User: The target is the REM-1 domain of the protein kinase C-like protein from Cochliobolus heterostrophus.

Target sequence: MANVEETVANVQRKIDREKALINAANAMRQSTNNPAVLSRLDGQIKDGRRNIDYFESKLRDLDLQRTT

Starting minibinder: PSPKKKAKAIAGYLKKILKYAKELSDKTIMTMLETAFEIAKTNFSEKQKKGIKKLLRAVEKILPDKFKKIIKKIMALL

Computed backbone of the complex, before any changes:
Amino acid sequence: MANVEETVANVQRKIDREKALINAANAMRQSTNNPAVLSRLDGQIKDGRRNIDYFESKLRDLDLQRTT
Amino acid sequence: PSPKKKAKAIAGYLKKILKYAKELSDKTIMTMLETAFEIAKTNFSEKQKKGIKKLLRAVEKILPDKFKKIIKKIMALL
Repeated sequence: MANVEETVANVQRKIDREKALINAANAMRQSTNNPAVLSRLDGQIKDGRRNIDYFESKLRDLDLQRTT
Repeated sequence: PSPKKKAKAIAGYLKKILKYAKELSDKTIMTMLETAFEIAKTNFSEKQKKGIKKLLRAVEKILPDKFKKIIKKIMALL
């Protein structure tokens, strides 16, 4: 297992990835009016936001470990 | 939505697959490629087609064989 600093960096990288995927999905959303595709993209964006919330919560837990 | 906007969006998805392939699930990659396929049903300029094809070849090179069919379907539209 990586040390806490490497773990924080890895979680931060995952947050950055989710944000980049959401931005790309939003650009795709603006490129179509197909309802099925829009519904799929909305689901992907929602899942990405949920993942970010999870990873940000994990960062808070890791930050508590680092302050000991 | 314009063909330029669609081409940029597809390129954005393919670039994200290239950058994050090792971290993305097969389900996520497949969903992204299927979405790109639906949007690729448009009349692109030759410059736009060339750009998308370059990215598709790069993506095909790094992804497992299970993704070849959907990548070839997108390529066939161009």

Model: All structures and binding effects described here are computed predictions, not laboratory measurements.

User: Can K5S+I39V be regarded as beneficial for engaging the target?

Model: Yes, it is predicted to be beneficial. In the binder's first helix, Ser5 keeps the backbone hydrogen bond to target Ser31 but gives up the lysine's contact with Gln30. In the second helix, Val39 still rests on target Met28 but no longer reaches Thr32. These contacts do not explain the gain, and neither edit can be credited alone. Both enter the running best.

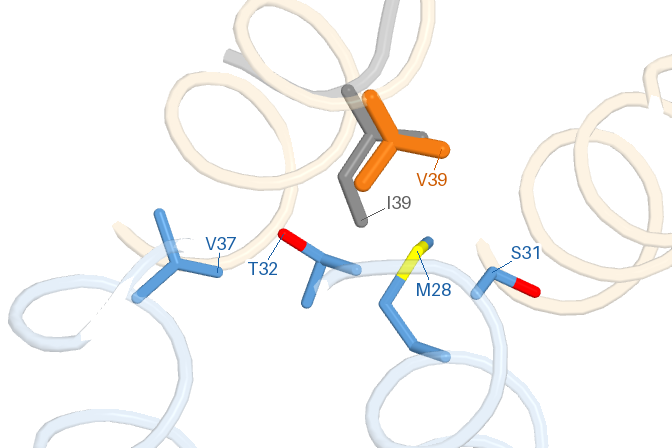
The I39V edit, with the old side chain in gray, the new one in orange, and target Met28, Ser31, Thr32 and Val37 in blue. Each close-up shows one of several predicted models, with close polar atoms joined by dashes; the description keeps to bonds found in a majority of the models.

User: How should the T31H mutant rank against the running best?

Model: About level in predicted binding, so it is not kept. Binder Thr31, in the second helix, lies against target Arg40, whereas histidine only grazes Arg40 and Gln44. The larger ring seems to find little to hold there.

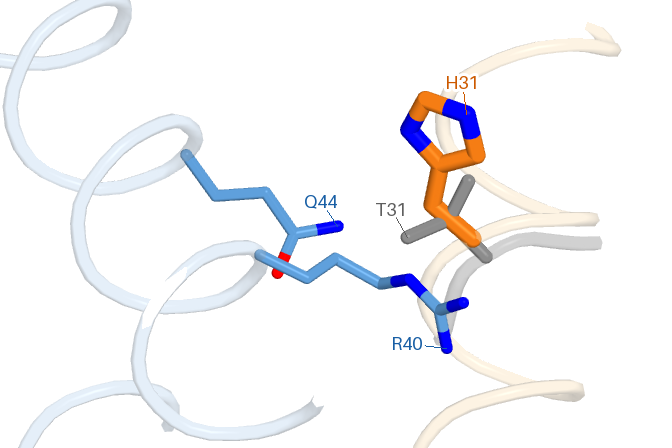
T31H beside target Arg40 and Gln44.

User: Rate Y13I as positive, negative or null for affinity.

Model: Negative, by prediction, so tyrosine stays. From the first helix, binder Tyr13 covers target Ala24, Ala25 and Met28 and hydrogen-bonds to Gln44. Isoleucine retains Ala24 and Met28 but loses Ala25 and the hydrogen bond. The small alanines probably leave room that a broad ring fills better than a short, branched chain.

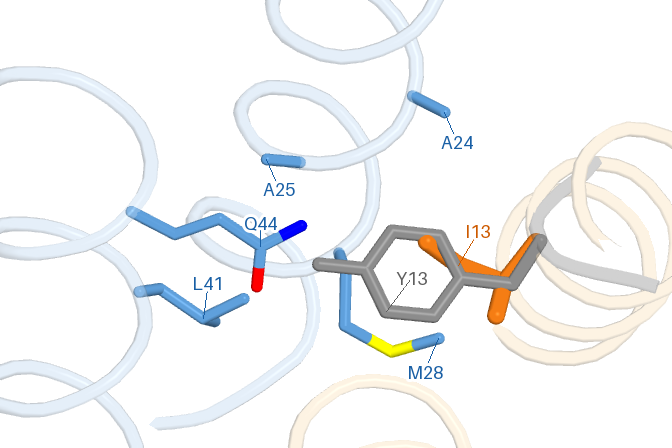
Y13I with target Ala24, Ala25, Met28, Leu41 and Gln44.

User: Is K6Y beneficial for binding?

Model: No, it is predicted to be strongly detrimental and is dropped. Binder Lys6, early in the first helix, touches target Ser31. Tyrosine keeps that contact and adds a hydrogen bond to the Ser31 backbone, but binder Pro1 loses target Ser31 and binder Thr35 loses target Met28. The bulky ring may shift how the binder sits, though the size of the penalty is hard to explain.

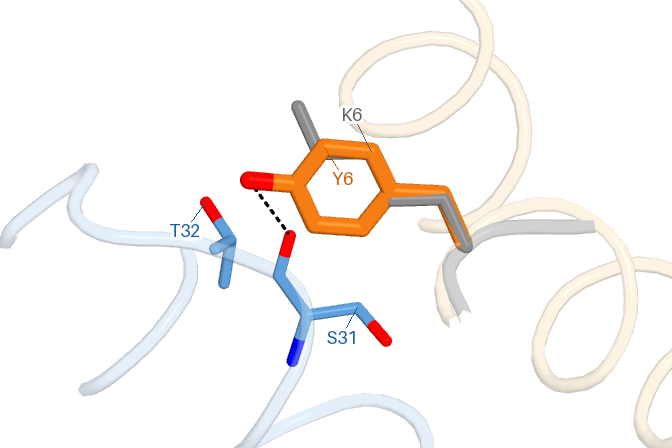
K6Y next to target Ser31 and Thr32.

User: Where does the Y20K mutant rank against the running best?

Model: Far below it in predicted binding, so Tyr20 stays. This first-helix tyrosine lies against target Arg17, while the lysine mutant cannot be placed reliably on the target. An aromatic ring is a good partner for arginine's flat, charged group, and a positive lysine might repel it, but that is an inference from chemistry alone.

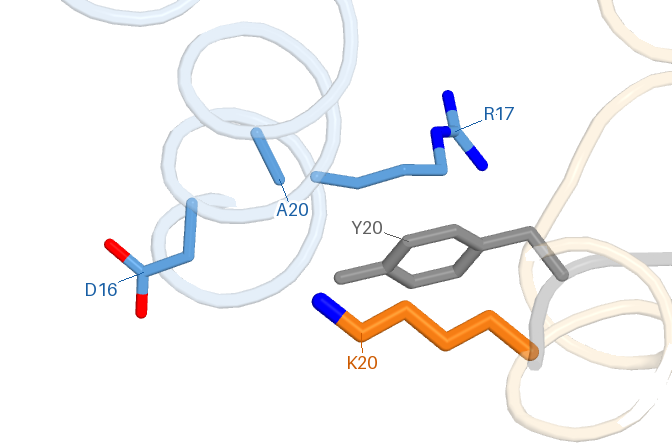
Y20K with target Asp16, Arg17 and Ala20.

User: Is P1S positive, negative or null for affinity?

Model: Slightly positive, as modelled. Pro1, in the binder's opening loop, leans on target Gln30 and Ser31. Serine lets go of Gln30, stays against Ser31 and hydrogen-bonds to its backbone. A small, flexible polar residue may suit this end of the target helix. P1S joins the running best.

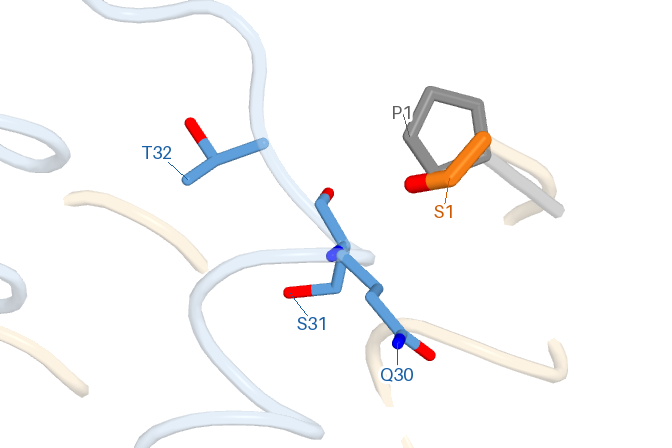
P1S near target Gln30, Ser31 and Thr32.

User: Can K16L be regarded as beneficial?

Model: No, it is predicted to be inconsequential and is not kept. In the first helix, leucine touches target Ala20 and Leu21 just as lysine does, suggesting that the lysine's hydrocarbon stem already serves this greasy patch. Binder Ser1 loses its hold on target Ser31, and binder Tyr13 its hydrogen bond to target Gln44, with no evident net cost.

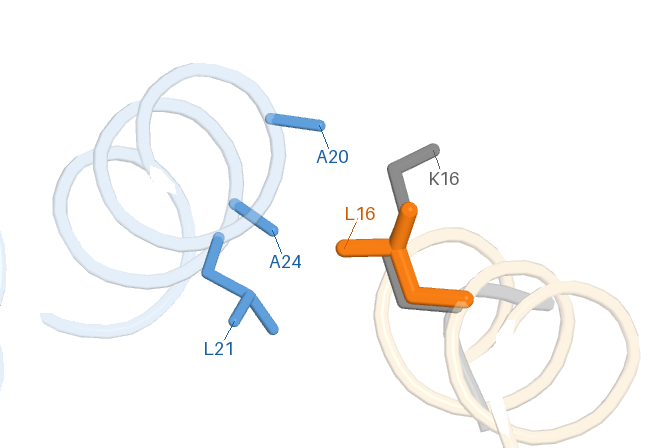
K16L facing target Ala20, Leu21 and Ala24.

User: How should E38W+V39F rank against the running best?

Model: Below it in predicted binding, so neither edit is carried forward. In the second helix, Trp38 trades the glutamate's contact with target Val37 for Arg40. Phe39 keeps target Met28 and extends to Ser31, Thr32 and Val37. Meanwhile binder Lys16, Glu23 and Thr35 lose their packing against target Leu21, Arg17 and Met28, respectively. The added bulk may unsettle the wider interface, but the effects of the two edits cannot be separated.

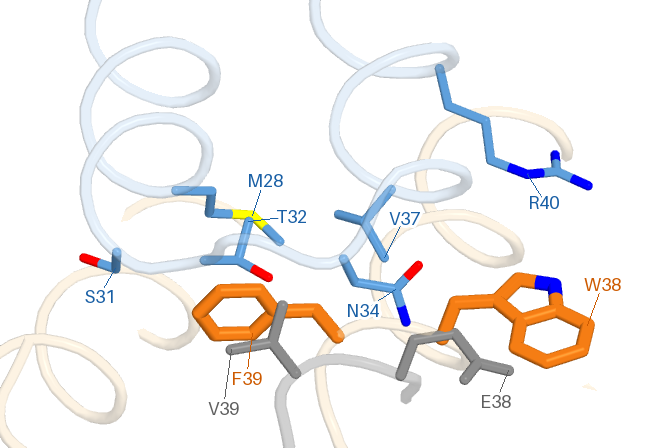
E38W+V39F among target Met28, Ser31, Thr32, Asn34, Val37 and Arg40.

User: Rate S1P+K16L as positive, negative or null for affinity.

Model: Most likely null, on the predictions, and the running best stands. Binder Pro1 gives up the serine's hydrogen bond and lies along target Ser31, Thr32 and Asn33. Binder Leu16 adds target Ala24 to Ala20 and Leu21, while binder Tyr13 loses its bond to target Gln44. Extra packing may offset the lost hydrogen bonds.

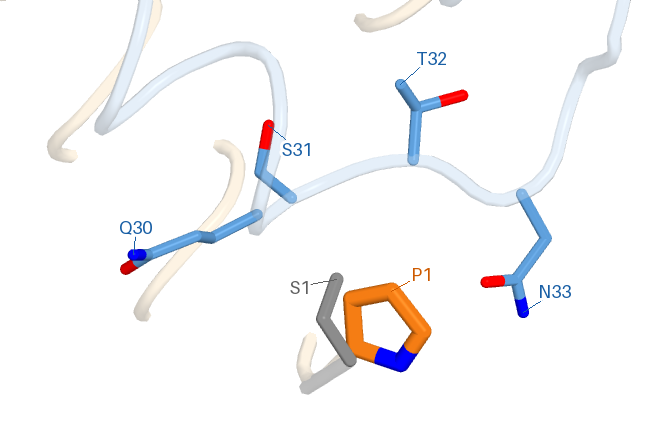
The S1P edit beside target Gln30, Ser31, Thr32 and Asn33.

User: Does Y13L benefit engagement of the target?

Model: No, it is predicted to be highly detrimental and is set aside. Leucine holds only target Met28, losing the tyrosine's contacts with Ala24, Ala25 and Gln44. As with isoleucine, being hydrophobic appears insufficient. Since the K16L mutants lose the Gln44 hydrogen bond without falling behind, the ring's coverage may matter more than its hydroxyl.

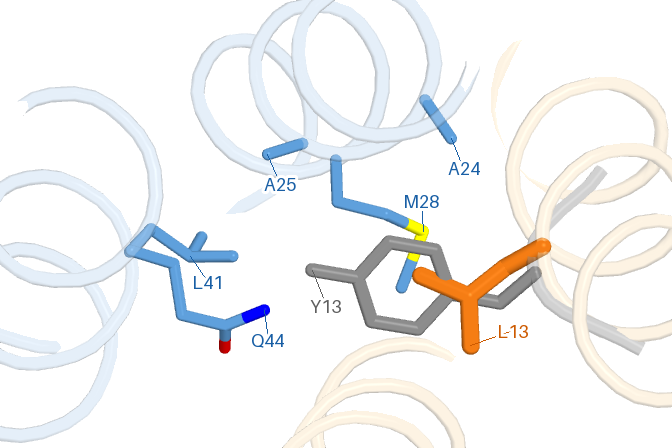
Y13L with target Ala24, Ala25, Met28, Leu41 and Gln44.

User: Where should the A9K mutant rank against the running best?

Model: Below it in modelled binding, so alanine stays. Binder Ala9, in the first helix, sits against target Met28. Lysine keeps that contact, reaches target Ala27, and hydrogen-bonds to the Ala27 backbone and to Ser31. However, binder Ser1 parts from target Ser31, and binder Lys16 from target Leu21. A long, charged chain probably fits poorly where the helices come close, despite its new bonds.

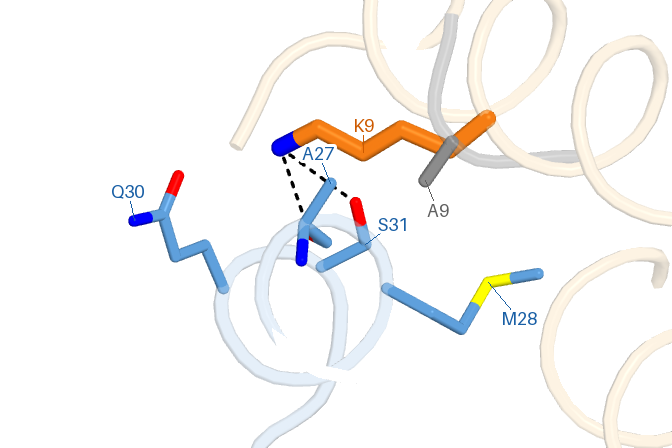
A9K against target Ala27, Met28, Gln30 and Ser31.

User: Is Y13I+E38I positive, negative or null for affinity?

Model: Strongly negative, by prediction, and neither edit is kept. Binder Ile13 again touches target Ala24 and Met28 while losing Ala25 and Gln44. Binder Ile38 keeps target Val37 and adds the loop residue Asn34. Y13I alone is unfavorable in an earlier running best, so it plausibly contributes here, while the share of E38I is unknown.

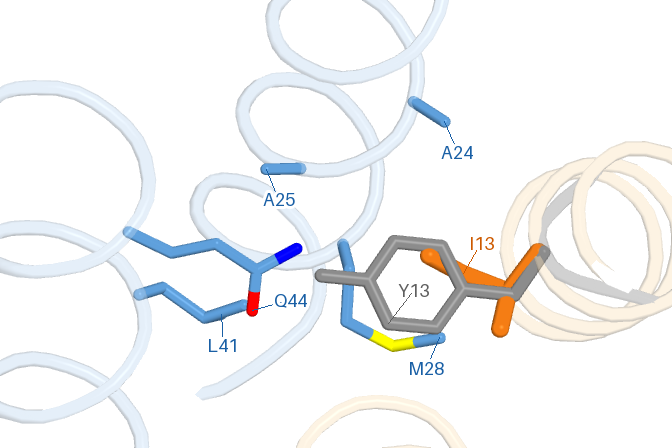
The Y13I edit of this pair, with target Ala24, Ala25, Met28, Leu41 and Gln44.

User: Can Y20K be regarded as beneficial now that the binder carries Ser1?

Model: No, it is again predicted to be severely detrimental, and Tyr20 remains. With the ring that rests on target Arg17 removed, no trustworthy bound arrangement emerges, so the lysine's contacts are unknown. The same result in both backgrounds suggests that the tyrosine helps anchor the binder.

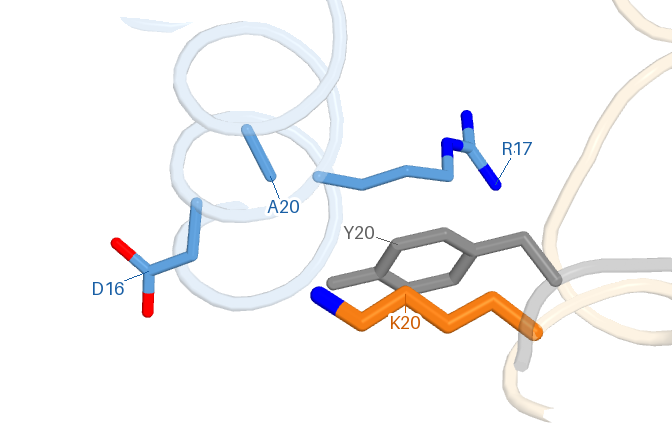
Y20K near target Asp16, Arg17 and Ala20.

User: How should the T35I mutant rank against the running best?

Model: Above it in predicted binding. Binder Thr35, in the second helix, touches target Met28 and Leu41 and hydrogen-bonds to Arg40. Isoleucine gives up that bond but nestles among Met28, Val37, Arg40 and Leu41. Binder Glu34 also gains packing and a salt bridge with target Arg40. Isoleucine branches like threonine but is larger and nonpolar, which probably suits this mostly hydrophobic patch. T35I joins the running best.

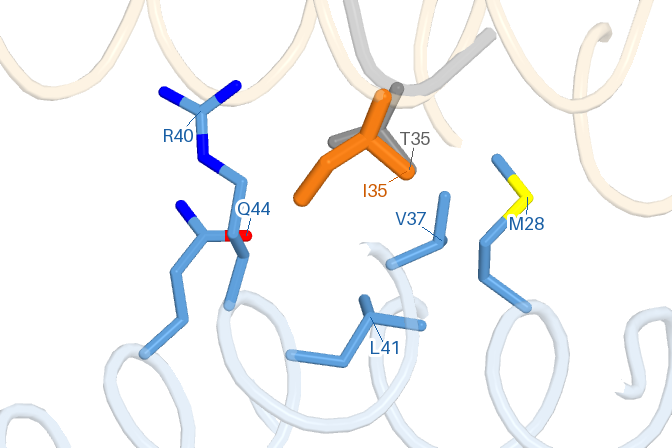
T35I among target Met28, Val37, Arg40, Leu41 and Gln44.

User: Rate E38H as positive, negative or null for affinity.

Model: Null, as computed, so Glu38 stays. Histidine meets target Val37 as glutamate does, while binder Met32 loses touch with target Leu21. The negative charge at binder position 38 appears dispensable.

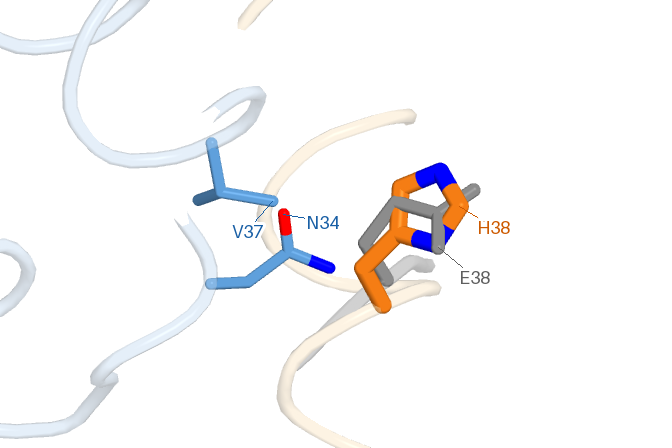
E38H beside target Asn34 and Val37.

User: Which design is best overall?

Model: The one carrying P1S+K5S+T35I+I39V. It is predicted to bind far better than the starting minibinder, and its interface is modelled with confidence.

Final sequence: SSPKSKAKAIAGYLKKILKYAKELSDKTIMTMLEIAFEVAKTNFSEKQKKGIKKLLRAVEKILPDKFKKIIKKIMALL

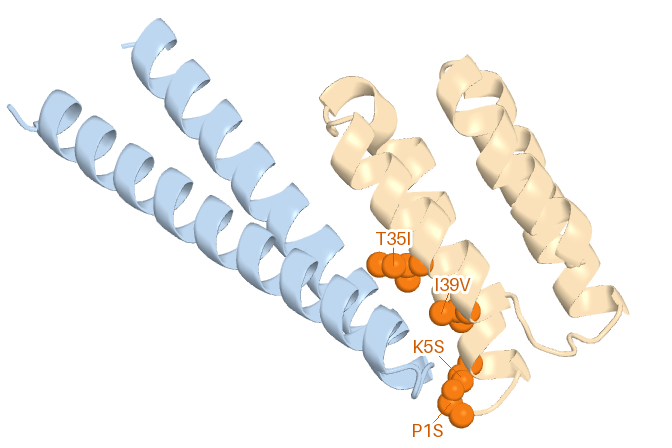
The whole final complex, with the target in pale blue, the binder in pale orange, and side chains that differ from the start as orange spheres.

User: What does this target want from a binder?

Model: The predictions favor two helices that cover the target's nonpolar surface around Met28. On the binder's first helix, they favor tyrosine at position 13, spanning target Ala24, Ala25 and Met28 and reaching Gln44, and tyrosine at 20 against target Arg17. Position 9 does better with a small alanine, while either lysine or leucine at 16 covers target Ala20 and Leu21.

On the second helix, they favor a branched hydrophobic isoleucine at 35, set among target Met28, Val37, Arg40 and Leu41. Valine fits at 39, though its benefit is seen only together with serine at 5, and serine at 1 offers a slight edge. In the final model, binder Glu23 forms salt bridges with target Arg13 and Arg17, and binder Glu34 with target Arg40, but no edit tests these pairings. Histidine at binder position 31 or 38 changes little.

The predictions disfavor isoleucine or leucine at binder position 13, lysine at 9 or 20, tyrosine at 6, and large aromatics together at 38 and 39. Several of these add local contacts while others vanish, so a side chain is best judged by its fit with the whole interface.